Q: An arginine at the start of a helix, with three binder residues gathered against it, stands out in this site on a BolA family protein.

The target sequence is: MNFARHARGAGQKTEQMMTSRLDRIRTTLEAGFAPLALEIEDESRRHAHHGERNGLPAGETHYRVAMVSAAFAGQSRLARQRAVNEALKSEFETGLHALSLALRTPEEAAG

The starting minibinder, 67 residues long, is: QSEAEKLMKVIHEDLGQIDMSTLKKVLKKGGIKKLKKFAKRMEKMIEESPEPISQEEIAKEVKEVLN

The two are predicted to dock like this:
């Protein structure tokens, strides 16, 4: 793996990625789990209720992920969720509120 | 800060499907005891179903734990 971050990319790093949270989630999960299938949906609009929304961001807060990966073999559903949540910890620290997960092995997805 | 808040963050890392505001509500109304009970019930539901827990199911479990 090439860590081109050593390089001459300083200007691009300081320009800050203008990518969406969805794009960052996709990149992270592709790198971490090498999925055979990965679907990501921004569900933030479905969770924009009044009452408890004072000061909350309008978007990029709730996502649904469906992922098929051999990396989940031998793992319980809870263990799979923990692994994904850990991989996305920085997103939770920067405004991700909830992440709904459907995490399957290739064998489970074929059935 | 408090130990209860630290526990809530650990729970949120394990149960990222559950919104932090929901965890705060359970902690505020039921304390650490009810928060732990809620977390265990959510974990069981996650293990028993291939589908994500719906928001309606989560709300129902909050009410049942705080009952």
């Amino acid at each position: 793996m090439n860590f081109a971050r050593h390089a001459r990319g300083a200007g691009q790093k300081t320009e800050q990625m203008m990518t969406s949270r969805l794009d960052r989630i996709r990149t992270t999960l592709e790198a971490g789990f090498a999925p055979l299938a990965l679907e990501i949906e921004d569900e933030s609009r479905r969770h924009a209720h009044h009452g408890e929304r004072n000061g909350l961001p309008a978007g990029e807060t709730h996502y649904r992920v469906a992922m098929v990966s051999a990396a989940f073999a031998g793992q319980s559903r809870l263990a799979r969720q923990r692994a994904v949540n850990e991989a996305l910890k920085s997103e939770f620290e920067t405004g991700l509120h909830a992440l709904s997960l459907a995490l399957r092995t290739p064998e489970e997805a074929a059935g | 800060q408090s130990e209860a808040e630290k526990l809530m963050k650990v729970i949120h890392e394990d149960l990222g499907q559950i919104d932090m505001s929901t965890l705060k509500k359970v902690l505020k109304k039921g304390g650490i005891k009810k928060l732990k009970k809620f977390a265990k019930r959510m974990e069981k539901m996650i293990e028993e179903s291939p589908e994500p827990i719906s928001q309606e199911e989560i709300a129902k479990e909050v009410k049942e734990v705080l009952n």

How do the two meet?

A: That arginine is the target's R77, and the binder's I46, E47 and P50 rest against it. Binder helix 1 lies by target R82, N85 and F92, and the following loop pairs its backbone with target L99. All these structures are models, and every outcome is predicted from them rather than measured. Each candidate is compared with the template, the best design so far.

Q: What does D19->E do in the loop after helix 1?

A: Predicted affinity increases, and this candidate becomes the template. Both acids hydrogen-bond to target H62, but glutamate also packs against it. Its extra methylene probably makes the histidine easier to reach.

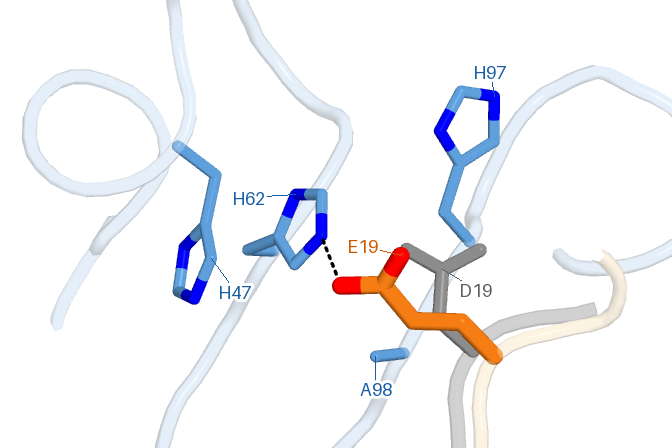
D19->E, with the old side chain gray, the new one orange, and target H47, H62, H97 and A98 blue. Throughout, dashed lines are the polar contacts of just the one model drawn; the text goes by what most predictions agree on, which may be fewer bonds.

Q: And H12->M, in helix 1?

A: It decreases predicted affinity, so histidine stays. The histidine lies against target F92, whereas methionine only grazes N85. Being hydrophobic is apparently not enough to hold a side chain on that aromatic ring.

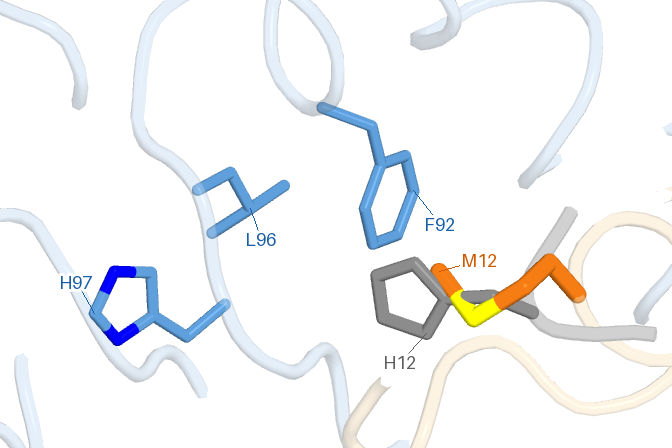
H12->M near target F92, L96 and H97.

Q: What about I53->P, in the loop after helix 3?

A: Predicted affinity increases greatly, and the proline is kept. Isoleucine has no consistent target contact, and proline merely brushes S100. Elsewhere, binder D14 gains a backbone hydrogen bond to target Q81 and binder E47 settles against S76, while E19 and I46 lose packing on target H62 and R77, respectively. Proline restricts the backbone, so the benefit may come from shaping the loop.

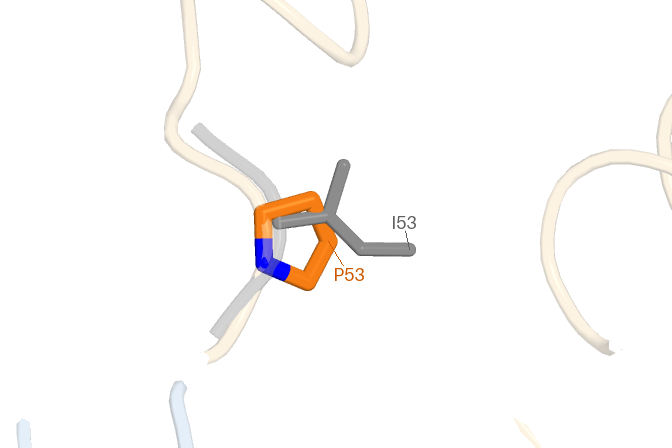
I53->P, with no target residue close enough to draw.

Q: How does E47->Y fare in helix 3?

A: There is a large decrease in predicted affinity. Glutamate packs against target S76 and R77 and hydrogen-bonds to the backbone of R77 and L78, a natural role for an acid at a helix's amino end. The tyrosine candidate cannot be placed reliably, so losing that cap is only a plausible explanation.

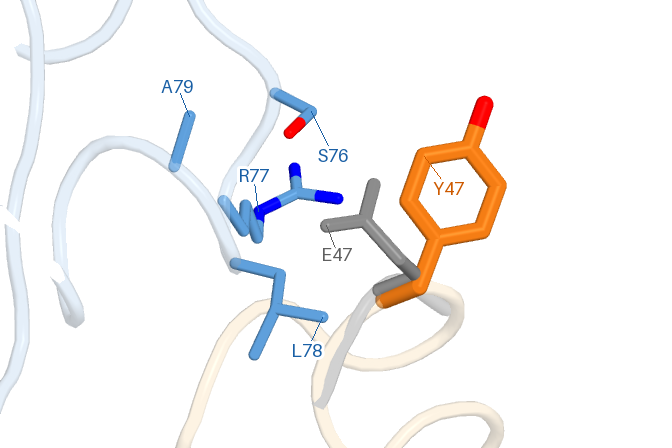
E47->Y laid onto the template's pose, by target S76, R77, L78 and A79.

Q: And E43->D, in the same helix?

A: Predicted affinity decreases. Both residues lean on target L78, so that contact doesn't explain it. Glutamate forms a salt bridge with target R82 in the starting model, and a shorter acid may approach that charge less easily.

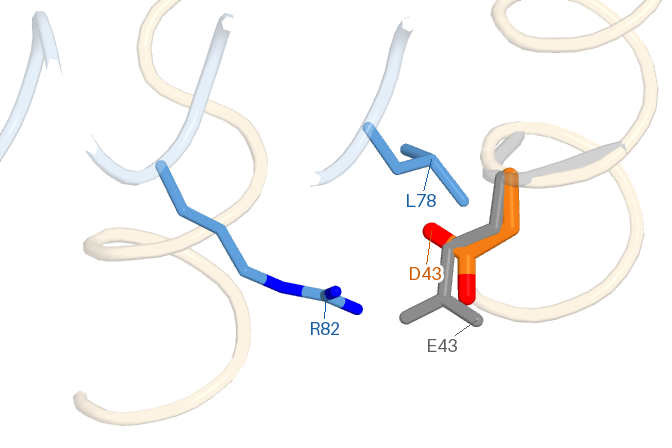
E43->D beside target L78 and R82.

Q: What happens with E19->D on this template?

A: Predicted affinity decreases sharply, so glutamate remains. It hydrogen-bonds to target H62 and here packs against H97, while aspartate only skims H62, H97 and A98. With the charge unchanged, reach again seems to matter.

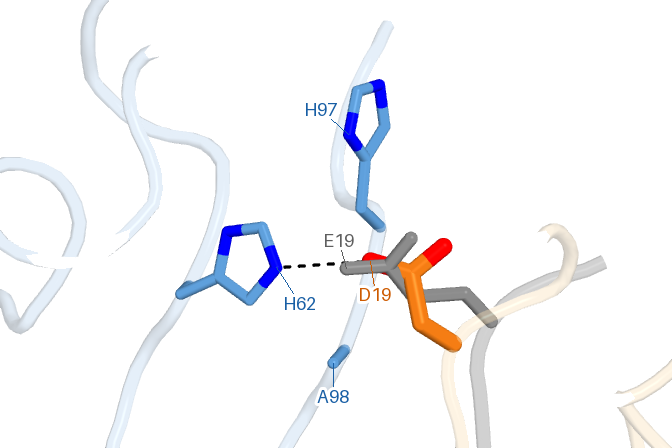
E19->D with target H62, H97 and A98.

Q: What does P52->W do in the loop after helix 3?

A: This change decreases predicted affinity. Proline sits on target strand residues S100, L101 and A102; tryptophan covers R77 and L101 through L103. Binder I46, S49 and P50 gain contacts with R77, but E47 loses its packing on S76 and R77 and its backbone hydrogen bond to R77. The bulky ring may shift the binder at E47's expense.

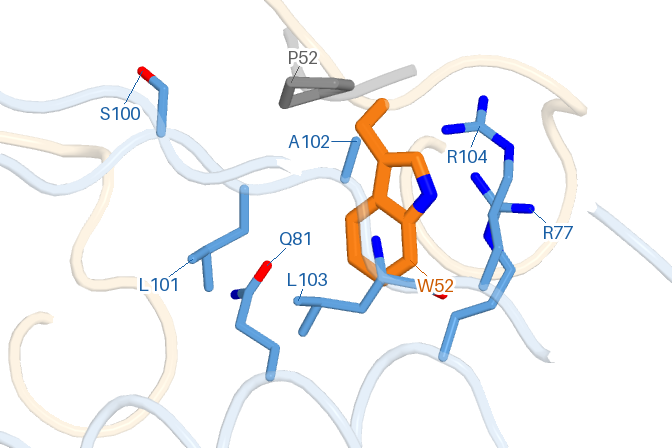
P52->W among target R77, Q81 and S100 through R104.

Q: How about E47->R?

A: Predicted affinity decreases. The binder's backbone still hydrogen-bonds to target R77, but the packing and the bonds to the backbone of R77 and L78 disappear. Arginine's side chain cannot accept hydrogen bonds as a carboxylate does.

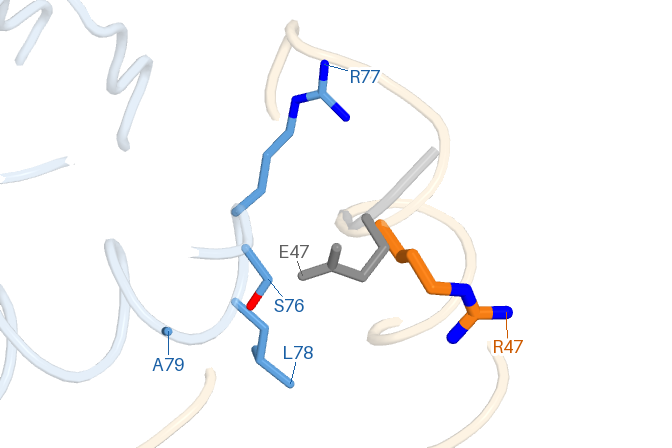
E47->R by target S76, R77, L78 and A79.

Q: And E47->K?

A: Lysine also decreases predicted affinity, leaving E47 in place. It retains only the same backbone bond to target R77. A positive charge probably suits neither the helix's amino end nor the arginine there.

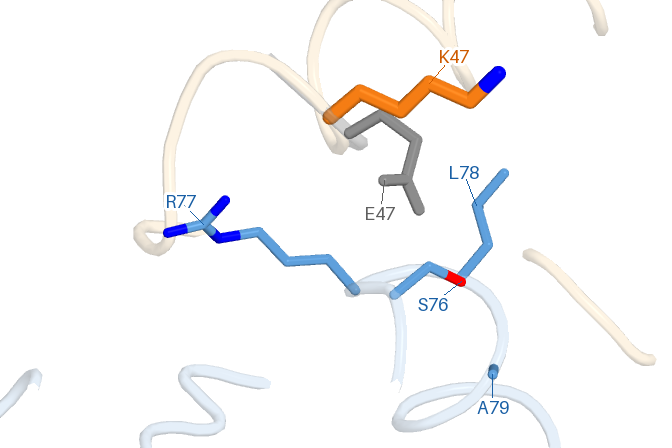
E47->K by target S76, R77, L78 and A79.

Q: What comes of H12->K?

A: An increase in predicted affinity makes this the new template. Lysine preserves the packing on target F92 and hydrogen-bonds to the H97 backbone, a bond histidine shows in the starting model but not in the outgoing template. Its long stem can plausibly lie on the ring while its amine reaches a carbonyl, something methionine cannot offer. The gain comes despite binder E19 and E47 losing packing on target H97 and S76, respectively.

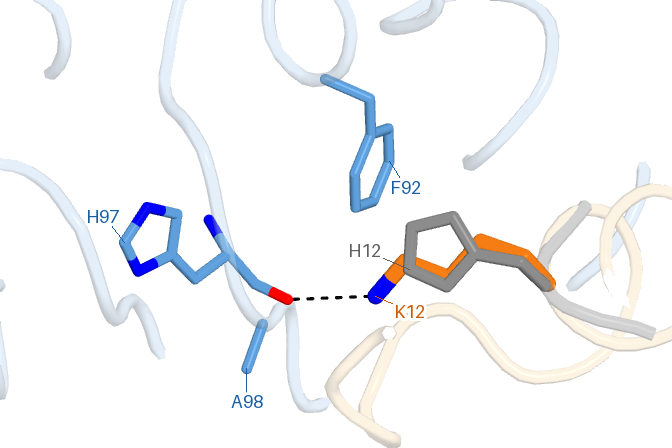
H12->K with target F92, H97 and A98.

Q: And its helix neighbor, E13->Q?

A: Predicted affinity is essentially unchanged, and the template stands. Either residue hydrogen-bonds to target N85 through its backbone, which needs no side-chain charge.

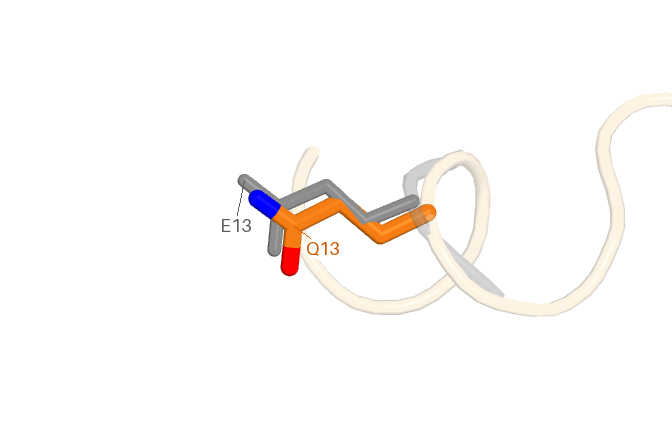
E13->Q, with no target residue near enough to show.

Q: What does P52->Q give?

A: It gives a decrease in predicted affinity. Proline now rests on target L101 and A102; glutamine rests on S100 and L101 and hydrogen-bonds to the L101 backbone. That bond apparently cannot repay the loss of proline's rigidity or fit.

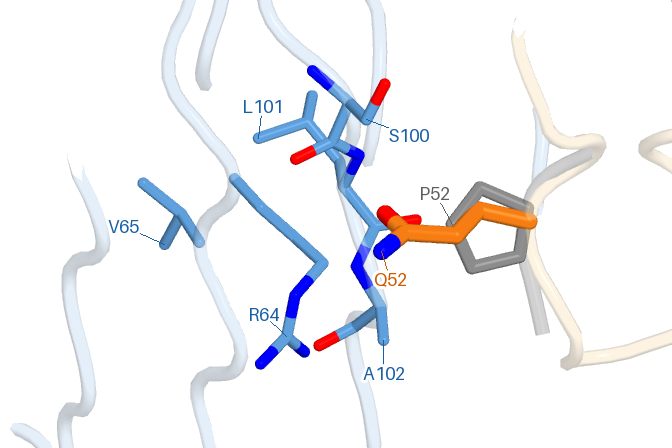
P52->Q near target R64, S100, L101 and A102.

Q: How does I18->A fare, in the loop after helix 1?

A: Predicted affinity decreases steeply. Both side chains make only glancing contact with target H97, but neighboring binder Q17 loses its packing on target S100. Isoleucine may brace the loop from the binder's side.

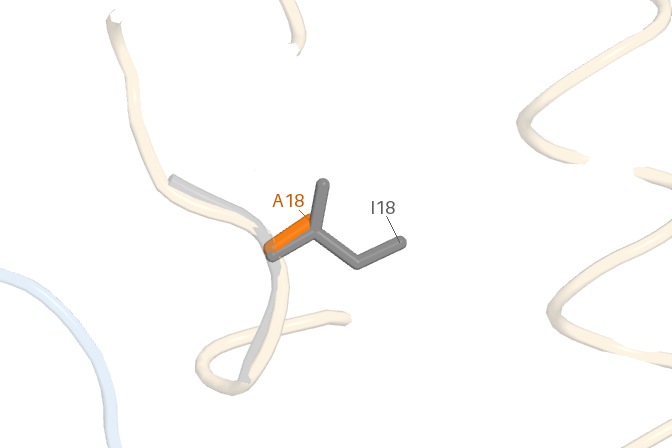
I18->A, with no target residue within drawing range.

Q: What about E13->D?

A: Predicted affinity holds about level, so E13 is retained. The backbone bond to target N85 persists, suggesting that side-chain length matters little here.

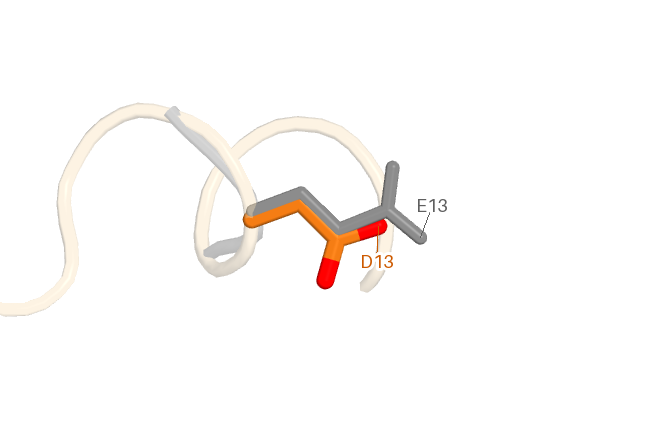
E13->D, with no target residue close enough to appear.

Q: And P52->Y?

A: Tyrosine decreases predicted affinity greatly. It keeps proline's contacts with target L101 and A102, adds packing on R64 and S100, and hydrogen-bonds to R64, while binder P50 gains a backbone bond to target R104. These gains don't explain the outcome. As with tryptophan and glutamine, the cost may lie in giving up proline's hold on the loop's shape.

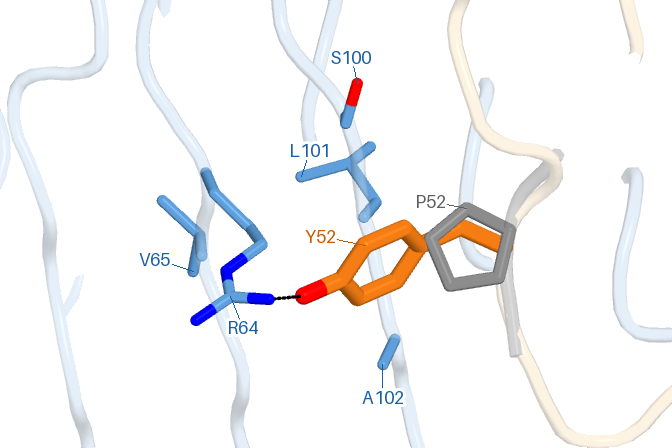
P52->Y near target R64, S100, L101 and A102.

Q: What happens with G16->E, just after helix 1?

A: Predicted affinity decreases by a wide margin. Glycine makes a backbone-to-backbone hydrogen bond with target L99, while the glutamate candidate has no dependable modeled position. Such close pairing may leave no room for a side chain.

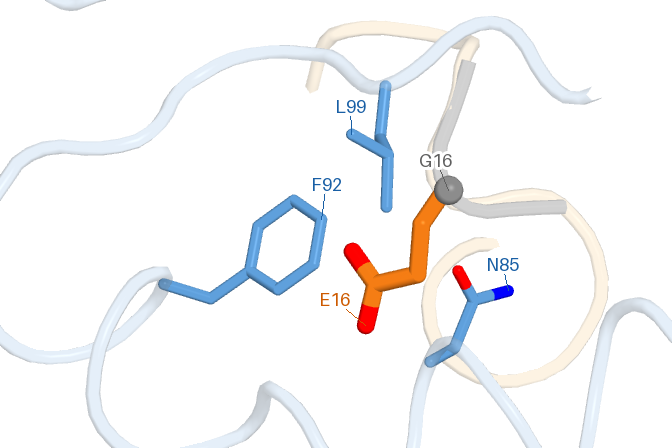
G16->E with target N85, F92 and L99.

Q: And G16->V?

A: Again the decrease in predicted affinity is large, and the binder's placement is uncertain. Since an acid and a hydrophobe fare alike, pairing with target L99 probably depends on glycine's small size or its unusual backbone angles.

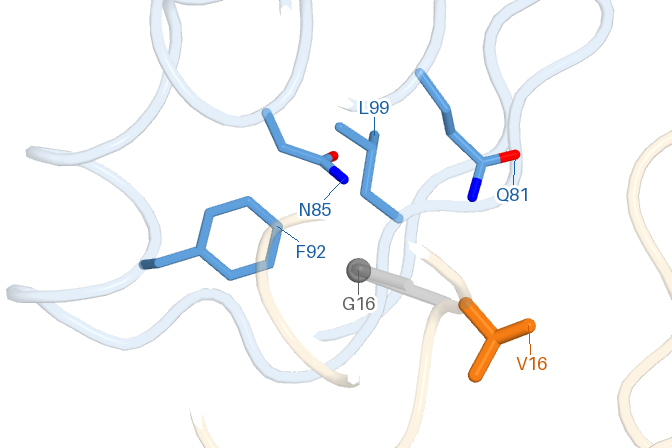
G16->V laid onto the template's pose, by target Q81, N85, F92 and L99.

Q: What does S49->Y do, just after helix 3?

A: Predicted affinity hardly moves, and serine stays. Both residues only brush target R77. Binder E47 loses its packing on that arginine, with no evident net cost.

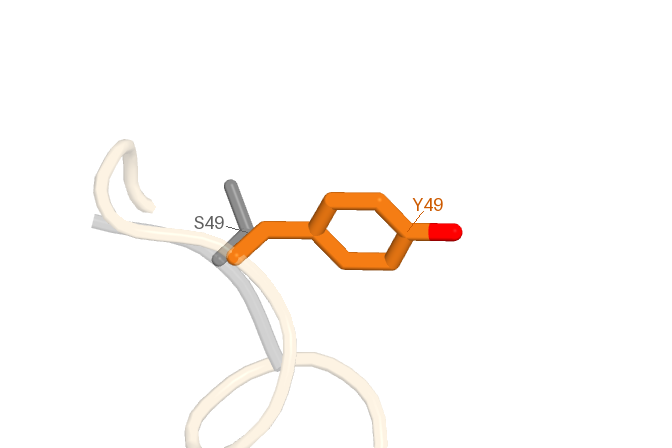
S49->Y, with no target residue near enough to draw.

Q: Which design comes out best overall?

A: The one carrying H12->K + D19->E + I53->P. Its predicted affinity is far above the starting design's, and its interface is modeled with confidence.

Its sequence is: QSEAEKLMKVIKEDLGQIEMSTLKKVLKKGGIKKLKKFAKRMEKMIEESPEPPSQEEIAKEVKEVLN

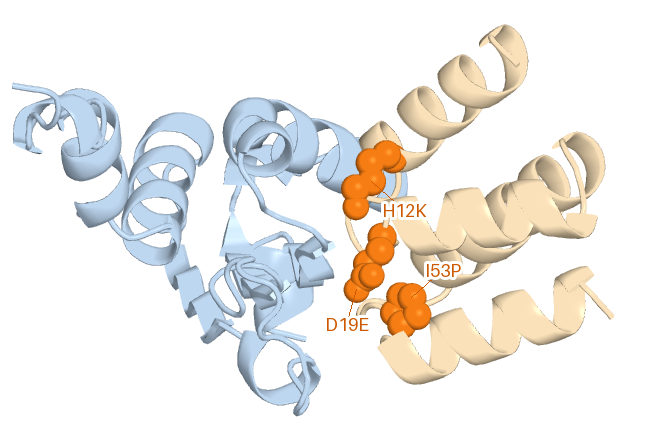
The whole final complex, with the target pale blue, the binder pale orange, and the changed side chains K12, E19 and P53 as orange spheres.

Q: So what does this target want from a binder?

A: The predictions favor glutamate at binder position 47 to cap the target helix at R77 and L78, and glutamate over aspartate at 19 and 43, facing target H62 and L78. At 12 they favor lysine, which spans target F92 and the H97 backbone. They also favor residues that seem to shape the binder's loops: glycine at 16 against target L99, isoleucine at 18, and prolines at 52 and 53 by the target strand.

Positions 13 and 49 tolerate the changes tried. The models argue against a side chain at 16, trimming 18 to alanine, methionine at 12, a positive or aromatic residue at 47, and trading P52 for a larger residue, even one that touches more of the target.